The target was a DUF4251 domain-containing protein from Flavobacteriales, possibly a single domain of it: MKFYITILLVTCAIFFSKLQAQQKDLSQEMLVKFQISDGTFNGVDITPTLIEQNAYLVIYQTIGSKTLYMANFWNKNNTQSYGKIYAMEKEHIVASDENYEADLFHFQWSYSNTYDTKKGTAKVELLKVYKPQGVYFKMTIIPEDLDVLVYRGFMEGSLDLTIYDRKN

The starting binder was a nanobody, numbered here sequentially along the chain: QVQLVESGGGLVQPGGSLRLSCAASRSLSDFDIVGWYRQAPGKERESVASHLKTGSTNYADSVKGRFTISRDNAKNTVYLQMNSLKPEDTAVYYCTTTSLRSYRSSWGQGTQVTVSS

Modelled complex:
């Protein structure tokens, strides 16, 4: 008992672990991470930029809340866009000769940018595809003030809210 | 913010050439994508050419082989060299910059290109 408390205090170096990472770890739970393999902006391939920036997305919850949030990180520049997910609808797609089994999510995203303090909204379509090799995604983001972004890649974690709800 | 000012538009005969310029009020290296869009009367705005920060260029099929996008980082200027112009190239041409991490693009006021005899 005493050594677990001491380990937590020792691993939380006062000035850098206290500021951001520990506060987020204790108050937030990452549900899914989207590893981006490629993407487009208005049909133009932006994959080199996404890879250079080590860009990715997460969906997370705050502890004690059912509210979902999404964040888009740009790790090379240490910047992010983050905010509330709302109006989520889910449709299940049964496997066929033409389609893999999939879940289609539609939601709205209300975000704030850390680098310029501006806010915006976007419509989001998330296709979660169940392939033999793993779970893949296609995310289409249509911001209010920008042409369409499309990201593709693979998912780490689960975005099956029914499964999460049962375990919680 | 960035201010974008286009110039170099005008009236030209079919088969002619124009070079459009777009002066940016800050470094082009601050943006992930710089490019040109155009809008003809009664039509939706369309992408013409884009230049990614990483060096890649992209063109609409209708202009490929005739138009060339380039940039001069020292002058914070984007160019569109337009050769073998056709009447269907008549439009207002807009310079744009895009920051992907902002989910925003910035636009110039546009410059008119008219291709007619």
């Amino acid at each position: 008992m005493k050594f677990y408390i001491t380990i937590l205090l020792v691993t939380c170096a006062i000035f850098f672990s206290k500021l951001q990472a520990q506060q987020k770890d204790l108050s937030q739970e990452m549900l899914v991470k989207f590893q981006i393999s490629d993407g487009t902006f208005n049909g133009v391939d932006i994959t080199p930029t996404l890879i250079e920036q080590n860009a990715y997305l997460v969906i997370y919850q705050t502890i004690g809340s059912k509210t979902l949030y999404m964040a888009n990180f740009w790790n090379k520049n240490n910047t992010q866009s983050y905010g509330k997910i709302y109006a989520m609808e889910k449709e299940h797609i049964v496997a066929s000769d033409e389609n893999y089994e999939a879940d289609l999510f539609h939601f709205q995203w209300s975000y704030s940018n850390t680098y310029d303090t501006k806010k915006g909204t976007a419509k989001v379509e998330l296709l979660k595809v169940y392939k033999p090799q793993g779970v893949y995604f296609k995310m289409t983001i249509i911001p209010e003030d920008l042409d369409v972004l499309v990201y593709r890649g693979f998912m780490e974690g689960s975005l099956d809210l029914t499964i999460y709800d049962r375990k919680n | 913010q960035v201010q974008l000012v286009e110039s170099g538009g005008g009236l030209v005969q079919p088969g002619g050439s124009l070079r459009l310029s777009c002066a940016a009020s800050r470094s082009l290296s601050d943006f992930d994508i710089v490019g040109w869009y155009r809008q003809a009367p009664g039509k939706e705005r369309e992408s013409v050419a884009s230049h990614l920060k990483t060096g890649s260029t992209n063109y609409a099929d209708s202009v490929k082989g005739r138009f060339t996008i380039s940039r001069d980082n020292a002058k914070n200027t984007v160019y569109l060299q337009m050769n073998s112009l056709k009447p269907e190239d008549t439009a207002v041409y807009y310079c744009t910059t895009t920051s992907l991490r902002s989910y925003r693009s910035s636009w110039g006021q546009g410059t008119q290109v008219t291709v007619s005899s």

The site combined strand residues of the target, including F41, W74, S81, W109 and Y111, with loop residues such as V44, I46, Y115 and D147. The binder's CDR3 made most of the contact. Its L100 lay against target F41, I46 and W74, R101 against W74 and Y115, and Y103 among W109, Y111, P143 and L149. Outside that loop, binder I33 touched target F41, N58 touched V44, and framework Y37 hydrogen-bonded to D147.

All structures and binding outcomes here were computed, and none was tested by experiment. Each round mutated the incumbent, the best binder up to that point, and was judged against it.

## Round 1: R101Q

Computed against the starting binder, R101Q was positive for binding. The glutamine in CDR3 kept the arginine's packing on target W74 and Y115, its hydrogen bond to N77 and its backbone bond to S81, and added a hydrogen bond to T79. A shorter, neutral amide probably suited these uncharged polar partners better. This design became the incumbent.

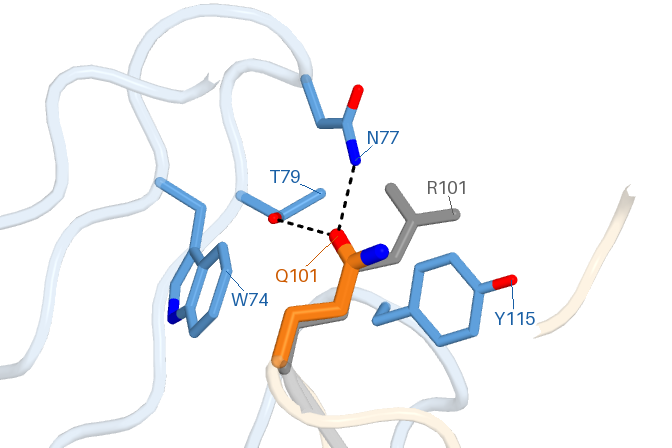
R101Q beside target W74, N77, T79 and Y115, with the old side chain in gray, the new one in orange and the target's residues in blue. Dashes in these pictures mark polar contacts in a single prediction; the text goes by what most predictions agree on, which may be fewer bonds.

## Round 2: N58F+Y103I

With N58F+Y103I applied, predicted binding went down sharply, and the binder could not be placed reliably. Binder N58, in CDR2, had touched target V44. Y103 had hydrogen-bonded to target N72 and filled a largely hydrophobic pocket formed by W109, Y111, I141, P143 and L149. Isoleucine lacks both the ring and the hydroxyl, making it the likelier culprit, though the mutations were not separated.

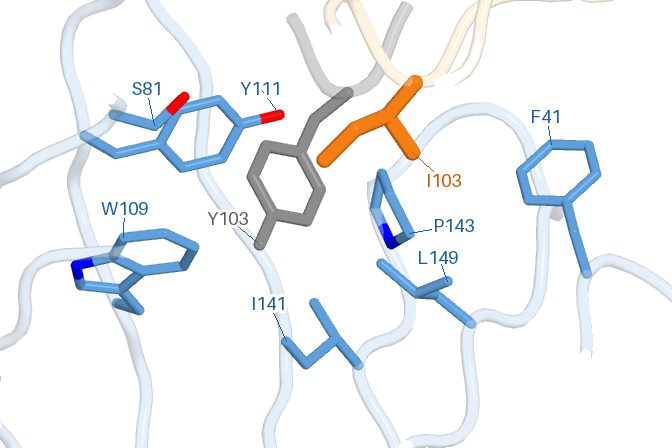
Y103I with target S81, W109, Y111, I141, P143 and L149.

## Round 3: Q101W

For Q101W, the predicted outcome was a large loss of affinity. Tryptophan still packed on target W74 and Y115 but gave up the hydrogen bonds to N77 and T79. Elsewhere, binder Y37 traded target D147 for the backbone of N42. Extra aromatic surface apparently could not replace the amide's polar contacts.

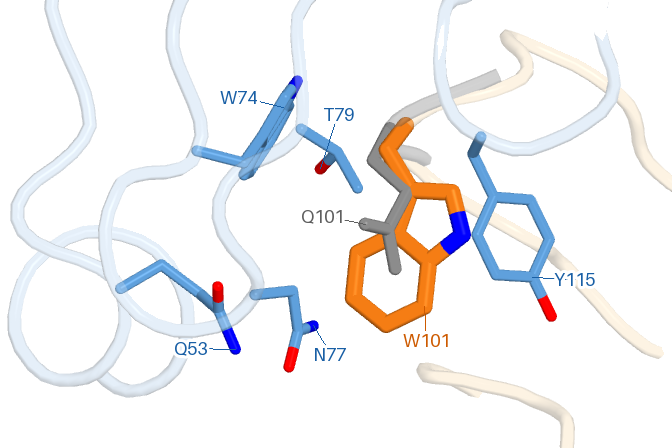
Q101W with target Q53, W74, N77, T79 and Y115.

## Round 4: I33Y

Following I33Y, the binder was predicted to bind less tightly. This CDR1 position packed on target F41 both before and after, so the larger ring found no new partner, while binder Y103 picked up target L146. The contacts did not explain the loss.

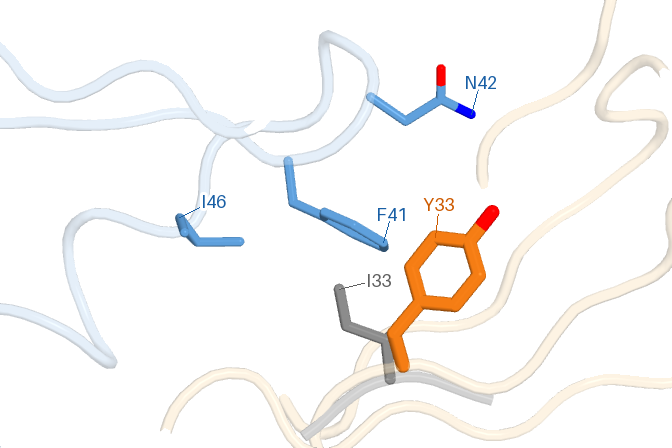
I33Y with target F41, N42 and I46.

## Round 5: R26M+S105E

Computed against the incumbent, R26M+S105E was strongly negative for binding and gave no trustworthy pose. Binder R26, in CDR1, had only grazed target Y115, whereas S105, in CDR3, had made a backbone-to-backbone hydrogen bond with D145. A glutamate near target D145 and D147 may have been repelled, but a contribution from R26M could not be excluded.

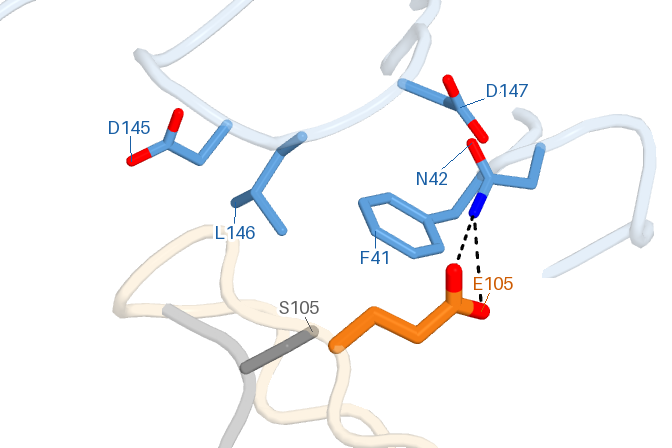
S105E with target F41, N42, D145, L146 and D147.

## Round 6: I33V+R104F

When I33V+R104F was applied, predicted binding went down. Binder V33 still packed on target F41. In CDR3, F104 kept the arginine's packing on target K118 but lost its salt bridge to D145 and its hydrogen bond to the K119 backbone. Binder Q101 also slipped off target Y115. The lost polar contacts were a plausible cause, although neither mutation was tested alone.

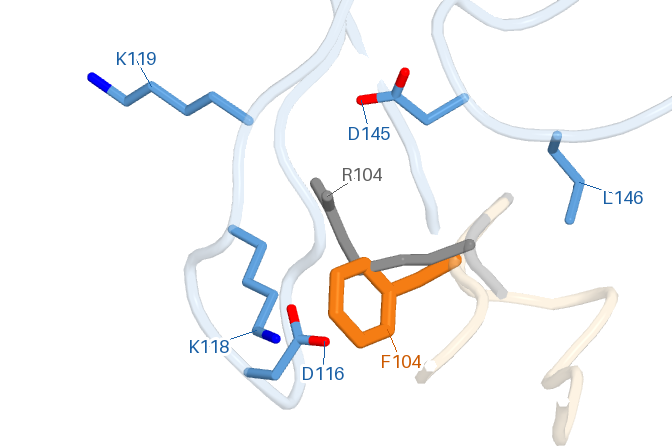
R104F with target D116, K118, K119, D145 and L146.

## Round 7: S105K

The predicted result of S105K was a loss of affinity. The lysine formed a salt bridge with target D147 and packed on L146, but the backbone bond to D145 disappeared, as did the contact between binder L52 and target V44. Complementary charge was not enough, perhaps because a long side chain disturbed how the loop lay against the target.

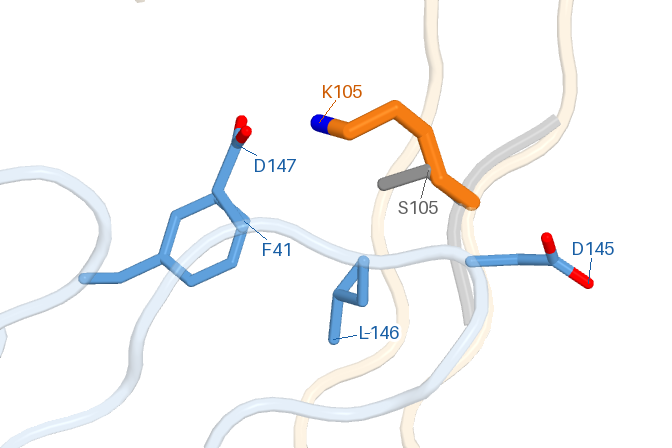
S105K with target F41, D145, L146 and D147.

## Round 8: L100P+Q101K

After L100P+Q101K, the binder was expected to bind far less tightly, and its position on the target became uncertain. Proline removed the leucine that had covered target F41, I46 and W74, and it would also constrain the CDR3 backbone. Lysine replaced the amide that had bonded to target N77 and T79. Either mutation could have done the damage.

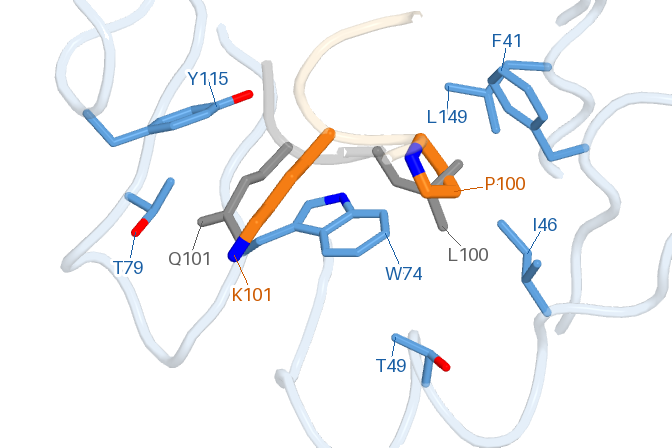
L100P+Q101K with target F41, I46, T49, W74, T79 and Y115.

## Round 9: R104D

Computed against the incumbent, R104D was strongly negative for binding, leaving no dependable model of the complex. The arginine had paired with target D145 and reached the K119 backbone. Aspartate could do neither, and it brought a negative charge toward D145. Repulsion would fit this being a larger loss than the round with neutral F104.

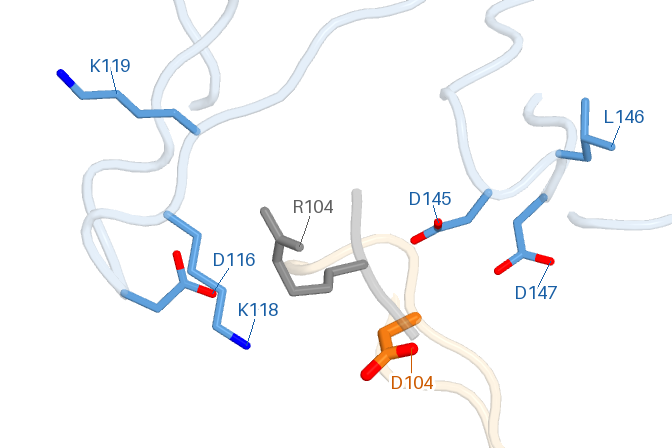
R104D with target D116, K118, K119, D145 and D147.

## Round 10: Y103F+S105Y

With Y103F+S105Y in place, binding was predicted to go down. Binder F103 stayed in the pocket but, lacking a hydroxyl, lost the hydrogen bond to target N72. Y105 packed on target F41, L146 and D147 and hydrogen-bonded to D147, while the backbone bond to D145 was lost. The new contacts apparently did not repay the old ones, though the cost could not be divided between the mutations.

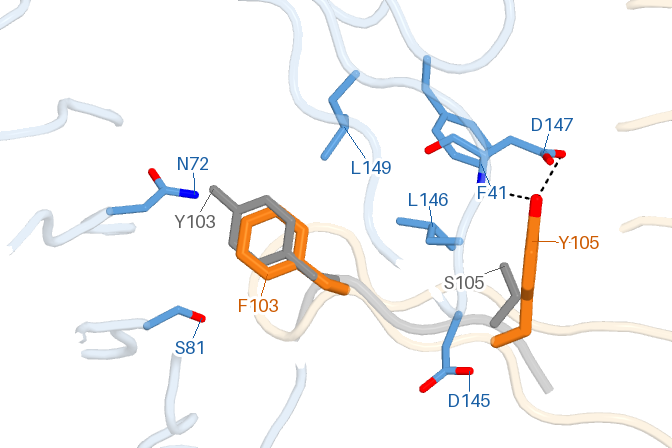
Y103F+S105Y with target F41, N72, S81, D145, L146, D147 and L149.

## Round 11: S99N

For S99N, the predicted outcome was a gain of affinity. The serine in CDR3 had scarcely reached target Y115, whereas asparagine both packed on it and hydrogen-bonded to it. Binder Q101 also gained packing on target N77. The longer polar side chain seemed to bridge a gap while leaving the existing contacts intact, and S99N joined R101Q in the incumbent.

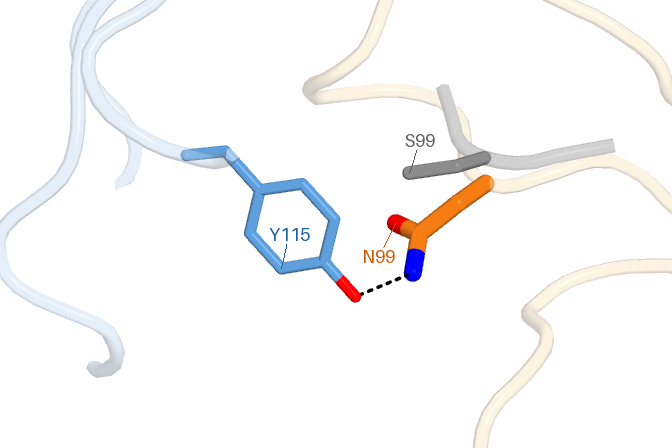
S99N beside target Y115.

## Round 12: L52V+L100Q

Following L52V+L100Q, the binder was predicted to bind much less tightly, with no convincing docked arrangement. Binder L52, in CDR2, had packed on target V44 and I46, and L100 on F41, I46 and W74. Shortening one leucine and making the other polar probably weakened the cover over this hydrophobic patch, but their separate effects were unknown.

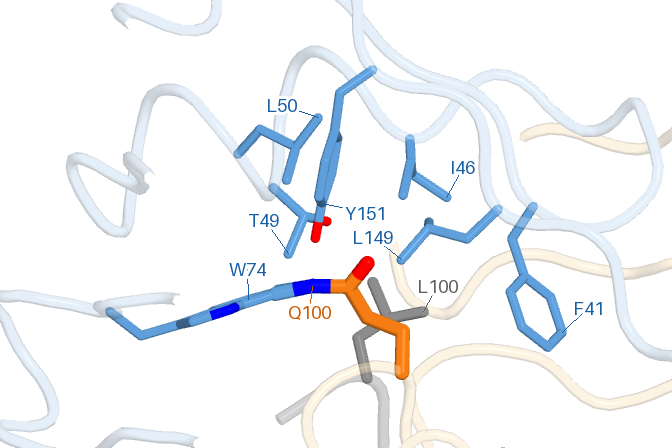
L100Q with target F41, I46, T49, W74 and L149.

## Round 13: N99T

Computed against the incumbent, N99T was negative for binding. Threonine packed on target Y115 but made no hydrogen bond to it. Binder Y37 also lost target D147, and R104 lost its salt bridge to D145, despite some new contacts elsewhere. Taken with serine, this suggested that a short hydroxyl side chain could not do the amide's job at position 99.

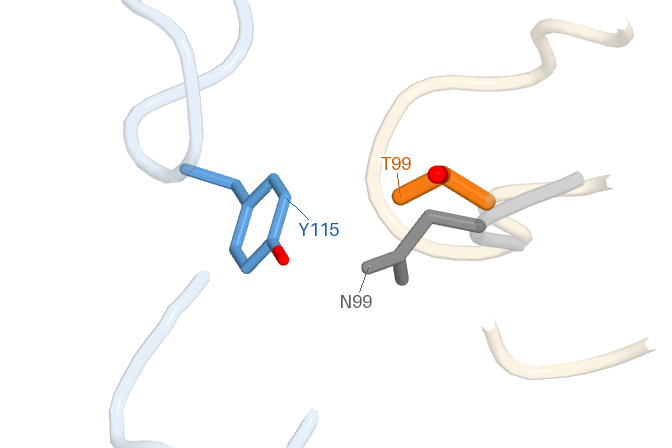
N99T beside target Y115.

## Round 14: Q101W

When Q101W was applied to the incumbent now carrying N99, predicted binding went down steeply. The ring spread across target W74, T79, N113, Y115 and D116, yet the hydrogen bonds to N77 and T79 vanished, as in round 3. The same result in both backgrounds suggested that these bonds mattered more than broad packing.

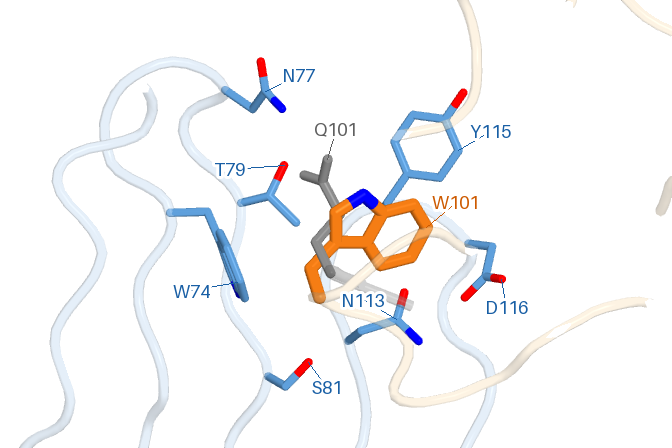
Q101W with target W74, N77, T79, N113, Y115 and D116.

## Round 15: N99S+Q101N

For N99S+Q101N, the prediction was a large loss of affinity. Returning to serine gave up the hydrogen bond to target Y115, undoing round 11. Binder N101, a carbon shorter than glutamine, kept the bond to target T79 but lost N77 and the backbone bond to S81. Binder S105 also let go of target D145. Side-chain reach probably mattered at both positions, though Q101N was never tried alone.

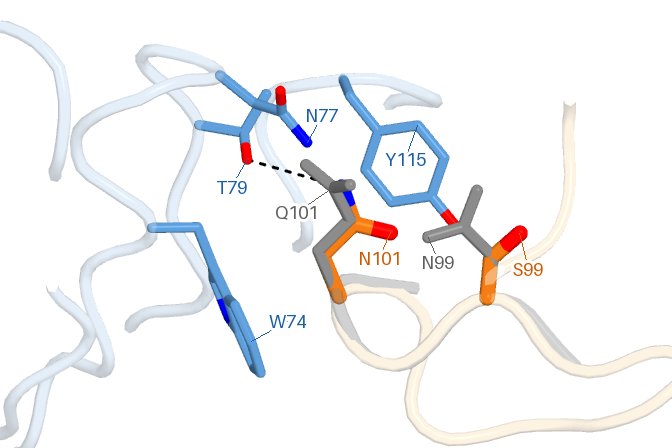
N99S+Q101N with target W74, N77, T79 and Y115.

## Round 16: Y103W

After Y103W, the binder was expected to bind less tightly. Tryptophan kept target W109, Y111, P143 and L149 and reached F41, but lost S81 and the hydrogen bond to N72. The whole pose shifted, pulling binder I33 off target F41 and Y37 off D147. The pocket appeared to fit tyrosine's size and hydroxyl better than a larger ring.

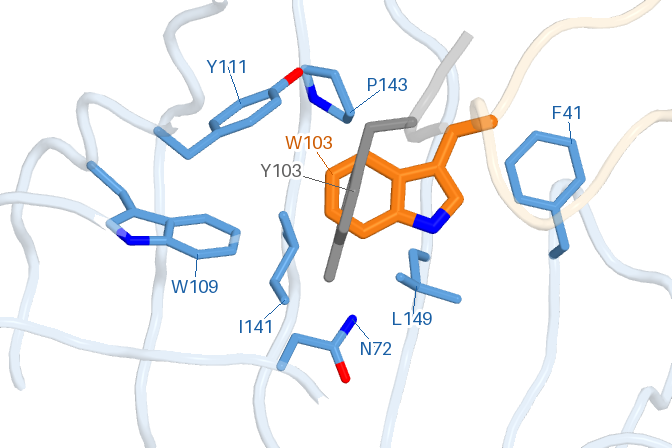
Y103W with target F41, N72, W109, Y111, P143 and L149.

## Round 17: T54V+S56T

Computed against the incumbent, T54V+S56T was positive for binding. In CDR2, T54 had only brushed target P48 and T49, and S56 had no stable contact. Now V54 packed on P48 and E52, and T56 on P48. Each mutation added a methyl group, which plausibly suited the proline ring on this helix, though neither was isolated.

Binder Y37 moved from target D147 to N42, and S50 replaced L52 against target V44. The same Y37 switch had accompanied losses, so it was no guide to the outcome. Both mutations were carried forward.

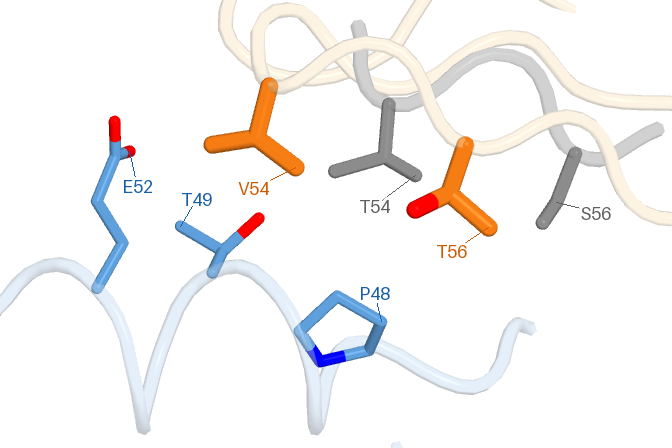
T54V+S56T with target P48, T49 and E52.

## Round 18: I33V+T98I

With I33V+T98I applied, predicted binding went up. Binder V33 withdrew from target F41 and only skimmed V44 and I46. I98, in CDR3, packed on F41 as the threonine had, and binder N58 gained a hydrogen bond to the backbone of target D45. A more hydrophobic residue at 98 may have covered F41 better while the smaller one at 33 made room. I33V had also been part of a predicted loss in round 6, and neither mutation could be credited alone. Both were kept.

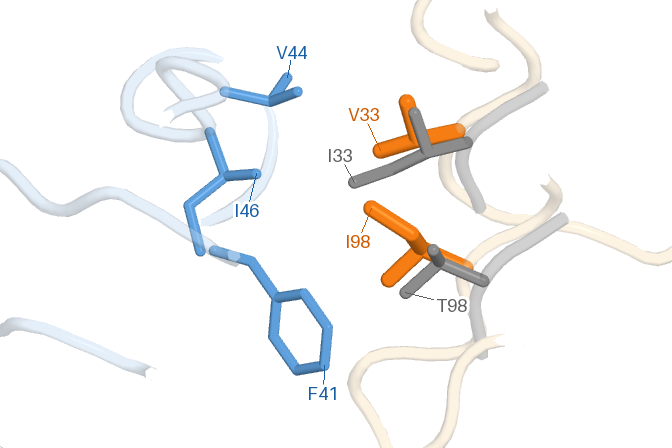
I33V+T98I with target F41, V44 and I46.

## The resulting design

The best design carried I33V+T54V+S56T+T98I+S99N+R101Q. It was predicted to bind far better than the starting nanobody, and its interface was modelled with confidence.

Its sequence was: QVQLVESGGGLVQPGGSLRLSCAASRSLSDFDVVGWYRQAPGKERESVASHLKVGTTNYADSVKGRFTISRDNAKNTVYLQMNSLKPEDTAVYYCTTINLQSYRSSWGQGTQVTVSS

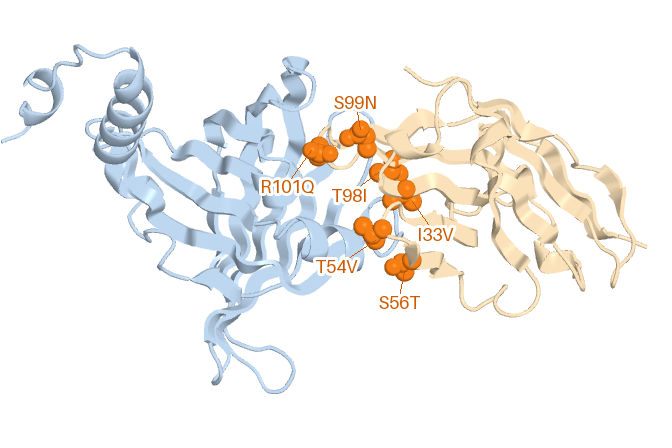
The final complex, with the target in pale blue, the binder in pale orange and the side chains that differ from the start as orange spheres.

## What the target wanted

The predictions favored a CDR3 that combined hydrophobic packing with well-placed neutral hydrogen bonds. Binder I98 and L100 covered target F41, with L100 extending to I46, T49 and W74. Amides did best at 99 and 101: asparagine for target Y115, and glutamine for N77 and T79. Tyrosine at 103 filled the pocket at target W109, Y111 and L149 while bonding to N72, and every design that replaced it fared worse.

Around that core, the models favored compact side chains: V54 and T56 against target P48, V33 in combination with I98, and serine at 105 beside the acidic D145 and D147. Binder Y37, S50 and N58 held the target's N42 to D45 loop. Arginine remained the preferred residue at 104, although its contacts did not persist in the final model.

The predictions argued against extra bulk at 33, 101, 103 and 105, and against aspartate at 104. From paired mutations only, they also cautioned against glutamate at 105 and proline or a polar residue at 100. New packing or a new salt bridge generally did not pay when it displaced an established hydrogen bond in CDR3.